The surface this binder covers is a mixed one: greasy patches broken up by charged and polar side chains, spread over several helices and the loops beside them. It belongs to an ABC transporter ATP-binding protein, one of the family of proteins that use ATP to drive transport across membranes. The binder is a 78-residue minibinder that meets this surface with an N-terminal loop, its first helix and its third helix. All structures and outcomes given here are computed, with no laboratory measurement behind them, so whether any of these designs really binds is unknown.

Target sequence: MMLQAKNMSKSFGGVHAVSNCSIKIPEGKITALIGPNGAGKTTLFNMISGTLPSDSGSVRFKGEDITNMKVHERARKGISRTFQMTKTFKNMTVRDNLRLARETTDDKLKIALSQVRLQGFLDHIAGELSYGQGRLLELARSLLLPHTFLMLDEPTAGVNPQIRQEMKQILKDLRKEGKTVLFIEHDMDFVMSISDHIIVLNEGKLLMEGTPKQVRNNPKVLEAYLGK
Starting binder sequence: QEKIFSSKQSDLVIKNLRKAVKIGRKNNLTGDEMLEVFLEMAEKALEENGLEPIDFTEEQKEYLKELAEENKYIFAGQ

Folding the sequences together gives this model.
Amino acid sequence: MMLQAKNMSKSFGGVHAVSNCSIKIPEGKITALIGPNGAGKTTLFNMISGTLPSDSGSVRFKGEDITNMKVHERARKGISRTFQMTKTFKNMTVRDNLRLARETTDDKLKIALSQVRLQGFLDHIAGELSYGQGRLLELARSLLLPHTFLMLDEPTAGVNPQIRQEMKQILKDLRKEGKTVLFIEHDMDFVMSISDHIIVLNEGKLLMEGTPKQVRNNPKVLEAYLGK
Amino acid sequence: QEKIFSSKQSDLVIKNLRKAVKIGRKNNLTGDEMLEVFLEMAEKALEENGLEPIDFTEEQKEYLKELAEENKYIFAGQ
């Protein structure tokens, strides 16, 4: 198991955003975290990445207890989370944007860009990229950090169908390399087509987890989305 | 419309972010403190090299702070 979160809870002023939630992220697999708005998805993501402390519960990463580690300590262990959308310097080259994230060789920068289908863009001004290409550049930046476990927050939000298909292939390639991926998404077609494992939250609690087929066949999942 | 950074401007930004991170490691600075050190050093470096000053947006400053914090912890000893 790459990551285990046990009995995770977080409240904000009496609102129970996550209540006694336990999840397991299998190694070398693509896992989706889904649920209706307000289900606790982002709160759980933040508690796993360490940007938000839990009120209770524990997180283990590759067998190590990381519950009290700060966000950058977890990142050093190999948890790489994409930054929020559009944090590139539009007036710098792609090369220099990547160099800000990590000073390294051109060969390593080219490898990261190739992994996200942006080969040959190193000397382009970042502002010349389309919105979808900008999302791919954000992923490339995360690949320059230790990334045995990748956390993606709505990677296809606002992108066209071509970039969505490219993202799907990129995630498949990363899985083939032995990487582990956890992502939040609301596009059920994307989720069902790419995921090995699906975790469904509702009202701050684990509703179910399983394969795409098991989730598709569970009527309680549909009921949770309609009850919104 | 933002002006494209020259190669020299970009190099100075990157170099001074790394310097601010090294200072932050040595002195256990916060992300906010590393950002302040970076902004001061970058402004001075641009002026000394006869380059146009860069007026970073608040979003860019927040991102630079996050990068400094990442580099302080993830690449310690590099």

In the starting model, the binder's N-terminal loop ran along the target's Asn91 and Met92, with Ile4 against Ile125. On helix 1, Asp11 formed a salt bridge with the target's Arg99, and Arg18 hydrogen-bonded to the backbone at Arg99 and Leu100. On helix 3, Tyr63 lay among Lys87, Phe89 and Arg141, Glu66 paired with Lys87, and the far end reached His72, Ala75, Arg102, Leu145 and Pro146. This was the current lead when the edits began.

The first variant carried Asn27Lys, and its predicted effect was favorable for binding; it became the current lead. Residue 27 sits at the end of helix 1, and neither the old asparagine nor the new lysine touched the target. Elsewhere, the binder's Val13 now met Met92 and Leu17 met Leu100. The contacts do not show how a distant lysine would bring that about, so the gain stayed unexplained.

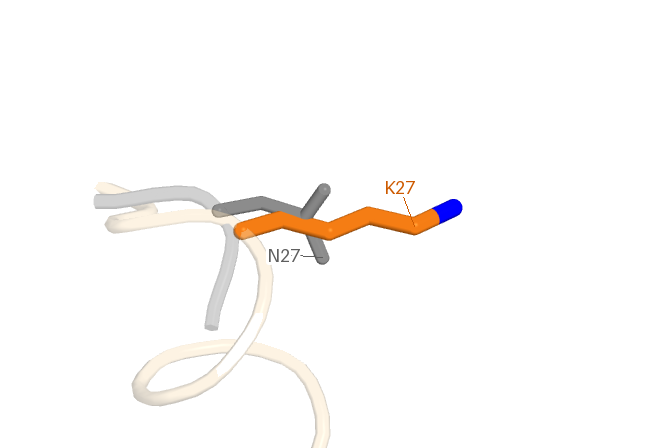
Asn27Lys in close-up, with the old side chain in gray and the new one in orange; the target's residues would be blue, but none is close enough to be drawn. Only one of the repeated predictions is pictured each time, with dashes for its possible hydrogen bonds; the text goes by what most predictions agree on, which may be fewer bonds.

With Asp11Met + Tyr63Trp + Leu64Tyr, binding came out far weaker than for the current lead, by prediction, and the lead stayed. Asp11 had bridged to the target's Arg99, while Met11 touched nothing. Tyr63 had hydrogen-bonded to Arg141 and to the backbone of Lys87; Trp63 met only Lys90. Tyr64 kept the contact with Phe89 that Leu64 had made. The binder also shifted on the surface. Methionine has no charge to offer Arg99, which probably hurt, but the three edits cannot be separated.

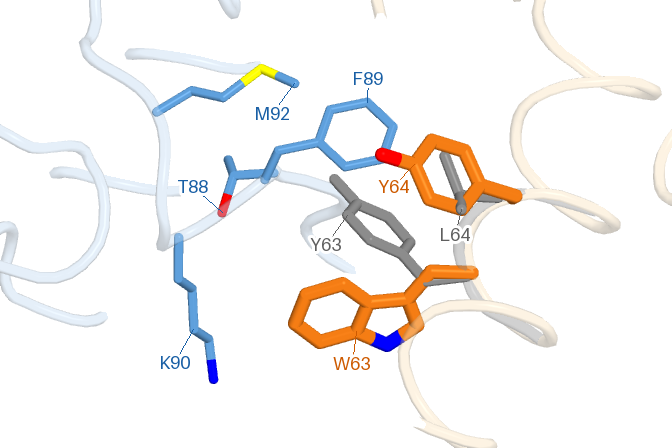
Tyr63Trp and Leu64Tyr, with the old binder laid onto the new pose, near the target's Thr88, Phe89, Lys90 and Met92.

Relative to the current lead, Ile4Leu + Ser10Asn + Ile14Leu + Arg18Glu made the modelled interaction with the target much weaker, and the variant was dropped. In the lead, Ile4 touched Asn91 and Ile125, Ser10 touched Asp96, Ile14 lay across Asp96, Arg99 and Leu100, and Arg18 hydrogen-bonded to the backbone of Arg99 beside Glu103. The new model was too uncertain for its contacts to be read. Arg18Glu reversed a charge next to the target's Glu103, a plausible source of repulsion, though nothing here isolates it.

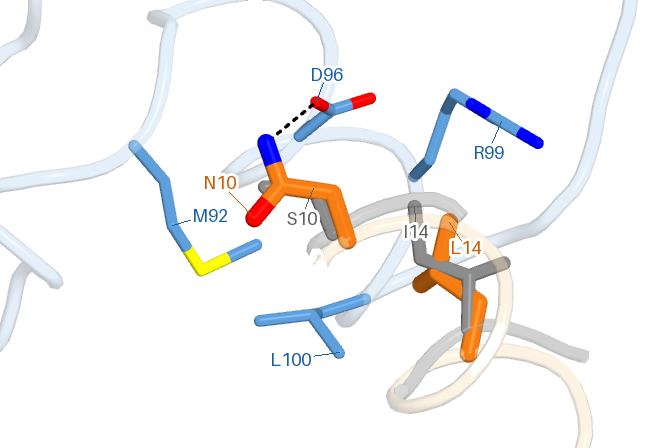
Ile14Leu and Ser10Asn, near the target's Met92, Asp96, Arg99 and Leu100.

Once the edits Phe56Tyr + Gln60Asn + Glu66Leu + Glu70Phe were in place, the binder was predicted to bind the target far more loosely, so the lead was unchanged. Tyr56 and Asn60 still touched Phe89. Leu66 gave up the salt bridge with Lys87 and met Phe83 instead. Phe70 reached well beyond Glu70's contact with His72, touching Val71, Ala75, Phe83 and Leu145 as well. More greasy contact evidently did not rescue the variant; the lost charge pairing at Lys87 may be part of the reason.

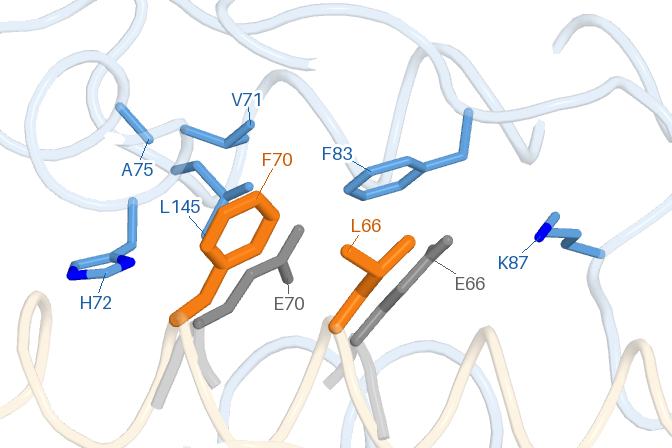
Glu70Phe and Glu66Leu, near the target's Val71, His72, Ala75, Phe83, Lys87 and Leu145.

The next variant combined Val13Ile + Leu17Ile + Leu67Arg + Phe75Leu; its predicted effect was unfavorable for binding, and the lead held. Ile13 kept Val13's contact with Met92, while Ile17 only grazed Leu100. Leu75 lost the contacts Phe75 had made with Arg102 and Leu145. Arg67 still lay against Leu100 and Ala101, but now sat close to the target's Arg141. Two like charges there would be expected to repel, though the other edits may have contributed.

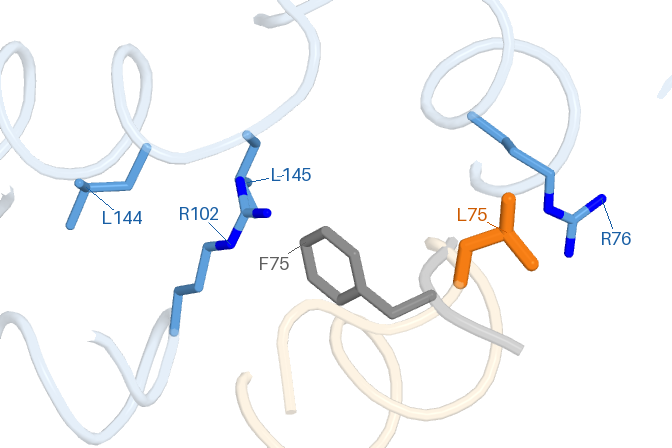
Phe75Leu, near the target's Arg76, Arg102, Leu144 and Leu145.

With Ile74Trp, binding came out about equal to the current lead in the prediction, and the lead was kept. Ile74, near the end of helix 3, touched Ala75 and Pro146; Trp74 added Arg76 and Leu145. The binder's Glu70 also gained a salt bridge with Arg102, but Val13 lost Met92 and Phe75 lost Leu145. The larger side chain's new contacts were probably offset by losses elsewhere.

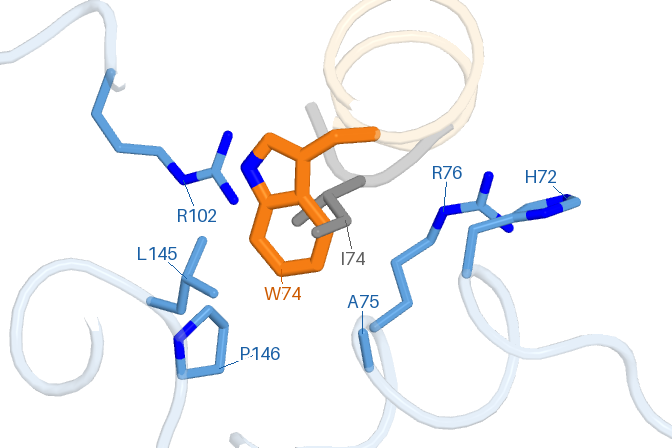
Ile74Trp, near the target's His72, Ala75, Arg76, Arg102, Leu145 and Pro146.

Relative to the current lead, Ser10Met + Arg18Ala + Leu67Glu + Tyr73Trp made the predicted interaction much weaker, and the lead remained. Met10 added Met92 to Ser10's contact with Asp96, and Glu67 formed a salt bridge with Arg141. Against that, Ala18 touched nothing where Arg18 had hydrogen-bonded to the backbone of Arg99. Trp73 left His72 for Leu100, and the whole binder shifted, losing the backbone pairing between Phe5 and Asn91. Alanine cannot replace arginine's hydrogen bond, a likely but unisolated cost.

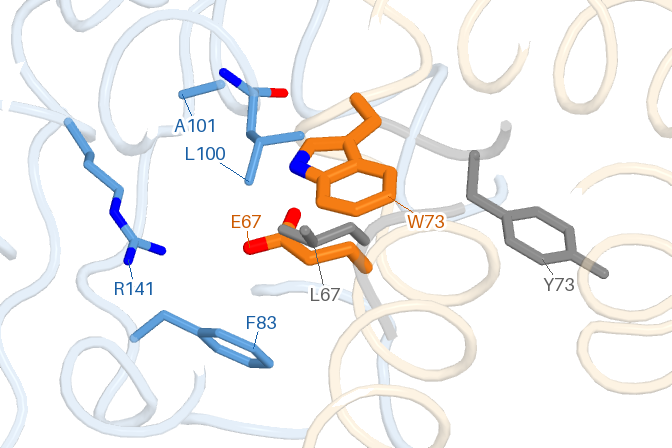
Tyr73Trp and Leu67Glu, with the old binder laid onto the new pose, near the target's Phe83, Leu100, Ala101 and Arg141.

Once Lys3Leu + Ile14Leu + Glu69Leu were in place, the binder was predicted to bind the target more loosely, and it did not displace the lead. Leu3 kept the hydrogen bond to Asn91, which the binder's backbone makes, and Leu14 kept all of Ile14's contacts. Glu69, however, had hydrogen-bonded to the target's His72, and Leu69 touched nothing. Leucine's side chain cannot form that bond, which probably explains part of the loss.

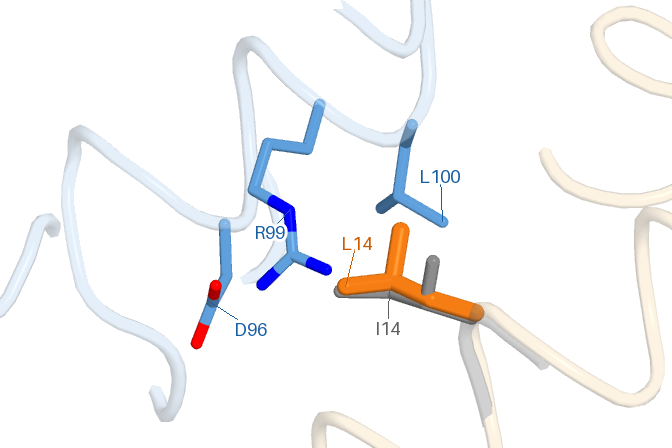
Ile14Leu, near the target's Asp96, Arg99 and Leu100.

The variant with Glu2Gln + Glu66Gln + Tyr73Val had a predicted effect favorable for binding, and it became the current lead. Glu2 had scarcely met Asn91; Gln2 hydrogen-bonded to it. Gln66 replaced Glu66's salt bridge to Lys87 with a hydrogen bond. Val73 kept Tyr73's contact with His72 and added the target's own Glu73. Phe5 gained Phe89, while Leu17 lost Leu100. The uncharged glutamines could still form polar contacts, which may have helped, but credit cannot be divided among the three edits.

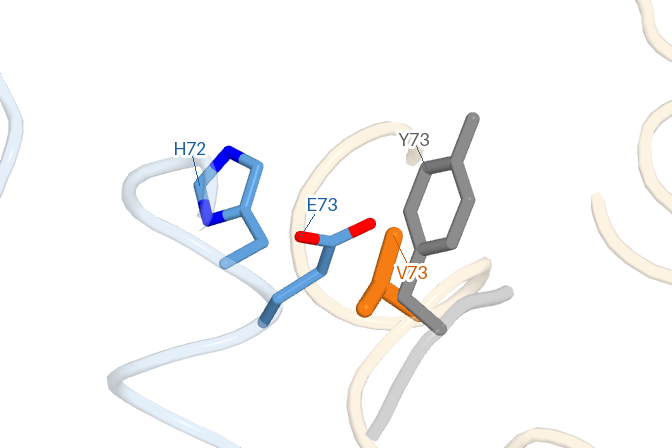
Tyr73Val, near the target's His72 and Glu73.

With Tyr63Gln, binding came out far weaker than for the current lead, again by prediction, and the lead stayed. This was a single edit, so the result belongs to position 63. Gln63 kept the hydrogen bond to the backbone of Lys87 and the contact with Phe89, but no longer lay against Lys87 itself. Phe5 also lost Phe89. Glutamine lacks tyrosine's aromatic ring, and that missing surface is the likeliest reason for the drop.

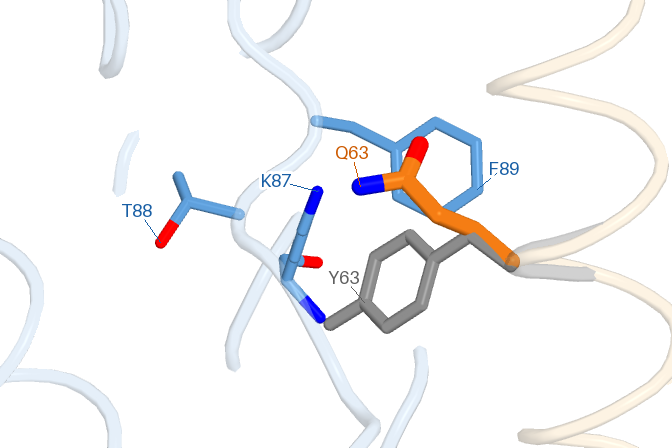
Tyr63Gln, with the old binder laid onto the new pose, near the target's Lys87, Thr88 and Phe89.

Relative to the current lead, Lys3Pro made the modelled interaction neither stronger nor weaker, so the lead was not replaced. Position 3 lies in the N-terminal loop, and both lysine and proline were modelled with a hydrogen bond from the binder's backbone to Asn91. Since the side chain was not the part making contact, its replacement probably mattered little.

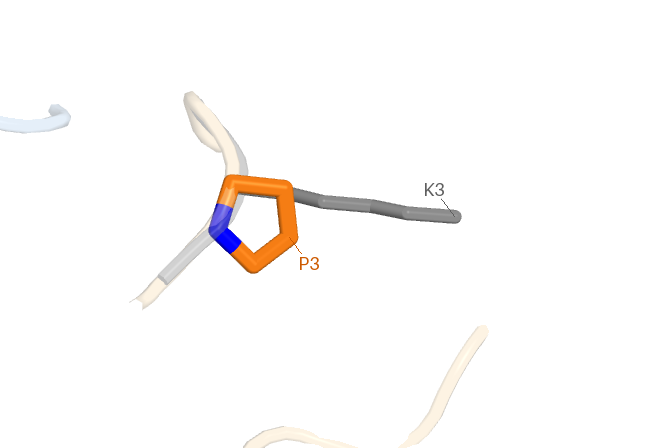
Lys3Pro, with no target residue close enough to be drawn.

Once Val13Ile + Tyr63Thr + Glu69Lys were in place, the binder was predicted to bind the target far more loosely, and the lead was retained. Ile13 held on to Met92. Thr63 kept Phe89 but lost Lys87, both the side-chain contact and the hydrogen bond to its backbone. Lys69 touched nothing, where Glu69 had lightly met His72. The binder shifted, and its Asn71 lost a hydrogen bond to the backbone of Ala101. Threonine is much smaller than tyrosine and has no ring, which probably accounts for some of the damage.

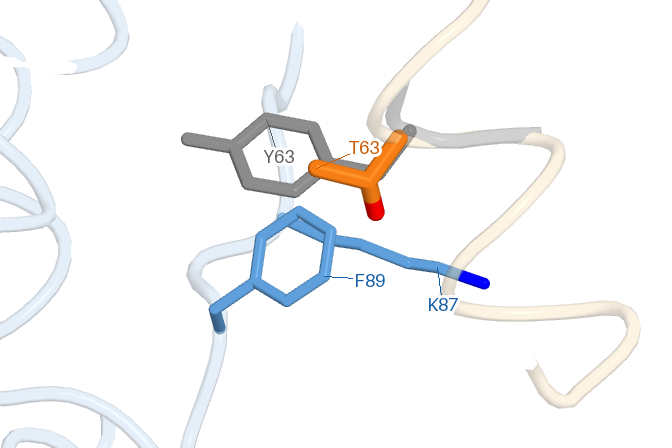
Tyr63Thr, with the old binder laid onto the new pose, near the target's Lys87 and Phe89.

The next variant held Ile4Leu + Phe5Ile + Val13Ile + Leu67Ala, and its predicted effect was favorable for binding; it took over as the current lead. Leu4 touched Asn91 as well as Ile125. Ile5 kept every contact of Phe5, including the backbone pairing with Asn91, and Ile13 kept Met92. Ala67 made only light contact where Leu67 had rested on Leu100. Nearby, Gln60 gained a hydrogen bond to Asn91, and Tyr63 exchanged its hydrogen bond at the Lys87 backbone for one at Asn97 while regaining Arg141. The smaller alanine may have given neighbors room, but the edits were not tested apart.

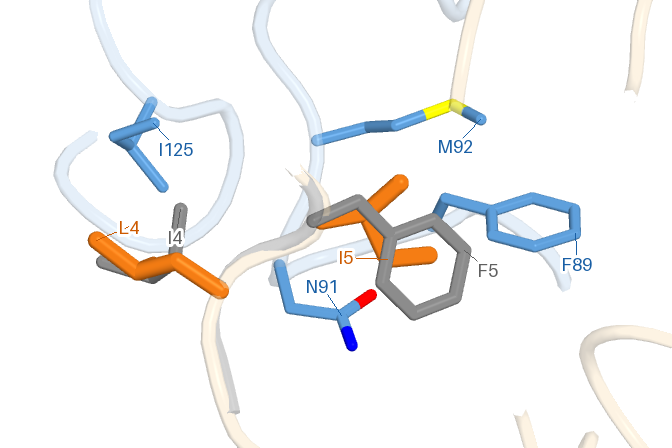
Phe5Ile and Ile4Leu, near the target's Phe89, Asn91, Met92 and Ile125.

With Thr30Asp + Glu69Met + Glu70Thr, predicted binding came out weaker than for the current lead, which therefore stood. Position 30 touched nothing before or after. Met69 kept Glu69's contact with His72. Glu70 had by then formed a salt bridge with the target's Arg141; Thr70 met Leu145 instead. Tyr63 also lost Thr88, and Gln66 lost Phe83. Threonine has no charge to pair with arginine, the likeliest weakness in this group.

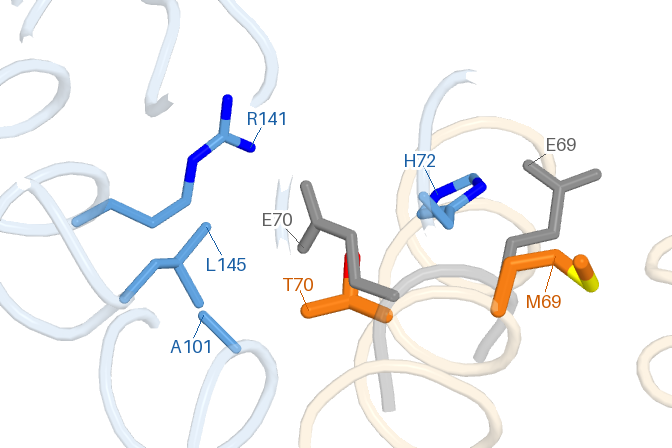
Glu70Thr and Glu69Met, near the target's His72, Ala101, Arg141 and Leu145.

Relative to the current lead, Glu59Leu left the interaction about as strong as before, according to the prediction, and the lead was kept. Glu59, at the start of helix 3, had only brushed Thr86 and Lys87, and Leu59 touched neither. With so little contact to lose, a small effect is unsurprising.

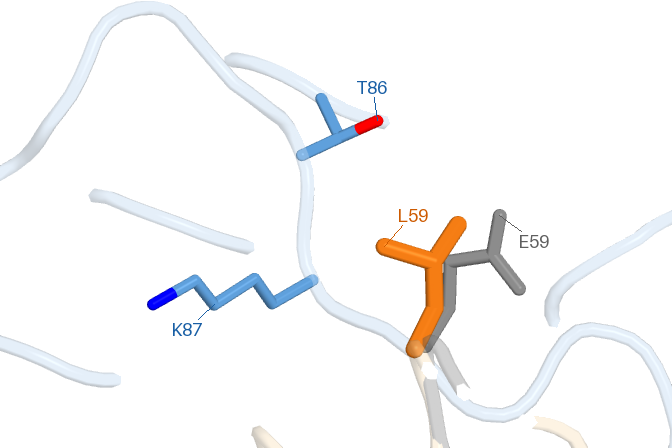
Glu59Leu, near the target's Thr86 and Lys87.

Once Gln60Trp was in place, the binder was predicted to bind the target far more loosely, and the lead was unchanged. Trp60 kept Gln60's contact with Phe89 and its hydrogen bond to Asn91, and added Asn91 and Met92 to the surface it covered. But Ile5 and Phe56 lost Phe89, and Ile13 lost Met92. The bulky ring probably crowded out these neighbors.

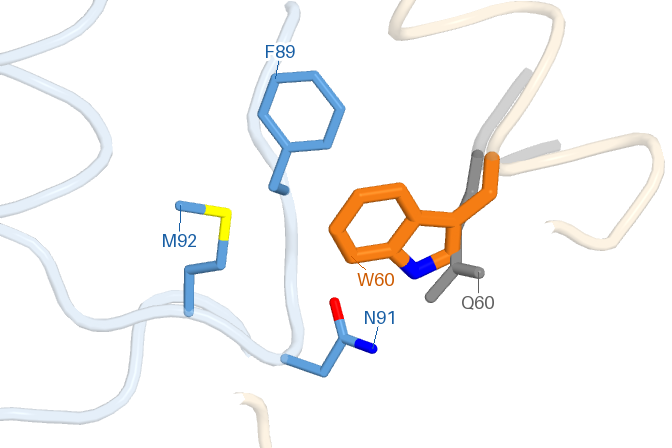
Gln60Trp, with the old binder laid onto the new pose, near the target's Phe89, Asn91 and Met92.

The best design overall was therefore the lead set by Ile4Leu + Phe5Ile + Val13Ile + Leu67Ala, which also carried Asn27Lys, Glu2Gln, Glu66Gln and Tyr73Val. It was predicted to bind far better than the starting design.

Final binder sequence: QQKLISSKQSDLIIKNLRKAVKIGRKKNLTGDEMLEVFLEMAEKALEENGLEPIDFTEEQKEYLKQAAEENKVIFAGQ

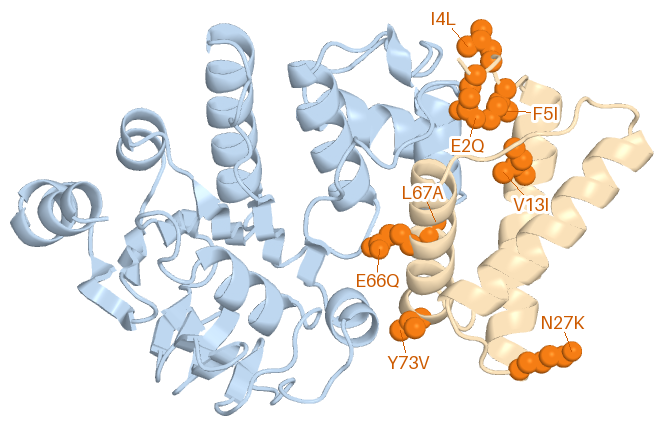
The whole final complex, with the target in pale blue, the binder in pale orange and the side chains that differ from the start as orange spheres.

Taken together, the predictions favor a binder that keeps tyrosine at position 63, against the target's Lys87, Phe89 and Arg141. Glutamine alone there cost a great deal, and tryptophan and threonine both appeared in much weaker variants. Beside it, position 60 favors glutamine, which reaches Phe89 and Asn91 without crowding; tryptophan alone was far worse.

Around Asn91, Met92 and Ile125, the N-terminal loop needs its backbone pairing and modest greasy side chains at 4 and 5, with isoleucine or valine at 13. The side chain at position 3 looks free to vary.

The charged parts of the target seem to want matching partners: Asp11 for Arg99, Arg18 for the backbone beside it, and Glu70 for Arg141. Replacements at all three appeared only in weaker variants, always alongside other edits, so this is advice rather than proof. The same doubt covers Glu69 near His72. Position 66 suits a polar side chain, with glutamine in an improved variant and leucine in a much weaker one.

At position 67, alanine came through in an improved group, while arginine and glutamate came in weaker ones, so a small, neutral residue is the safer choice. Valine is favored over tryptophan at 73, again from grouped edits; isoleucine and tryptophan look equivalent at 74; and phenylalanine is worth keeping at 75. What to avoid, on these predictions, is trading tyrosine's ring at 63 for something smaller, forcing bulk into position 60, or giving up charged partners merely to add greasy surface.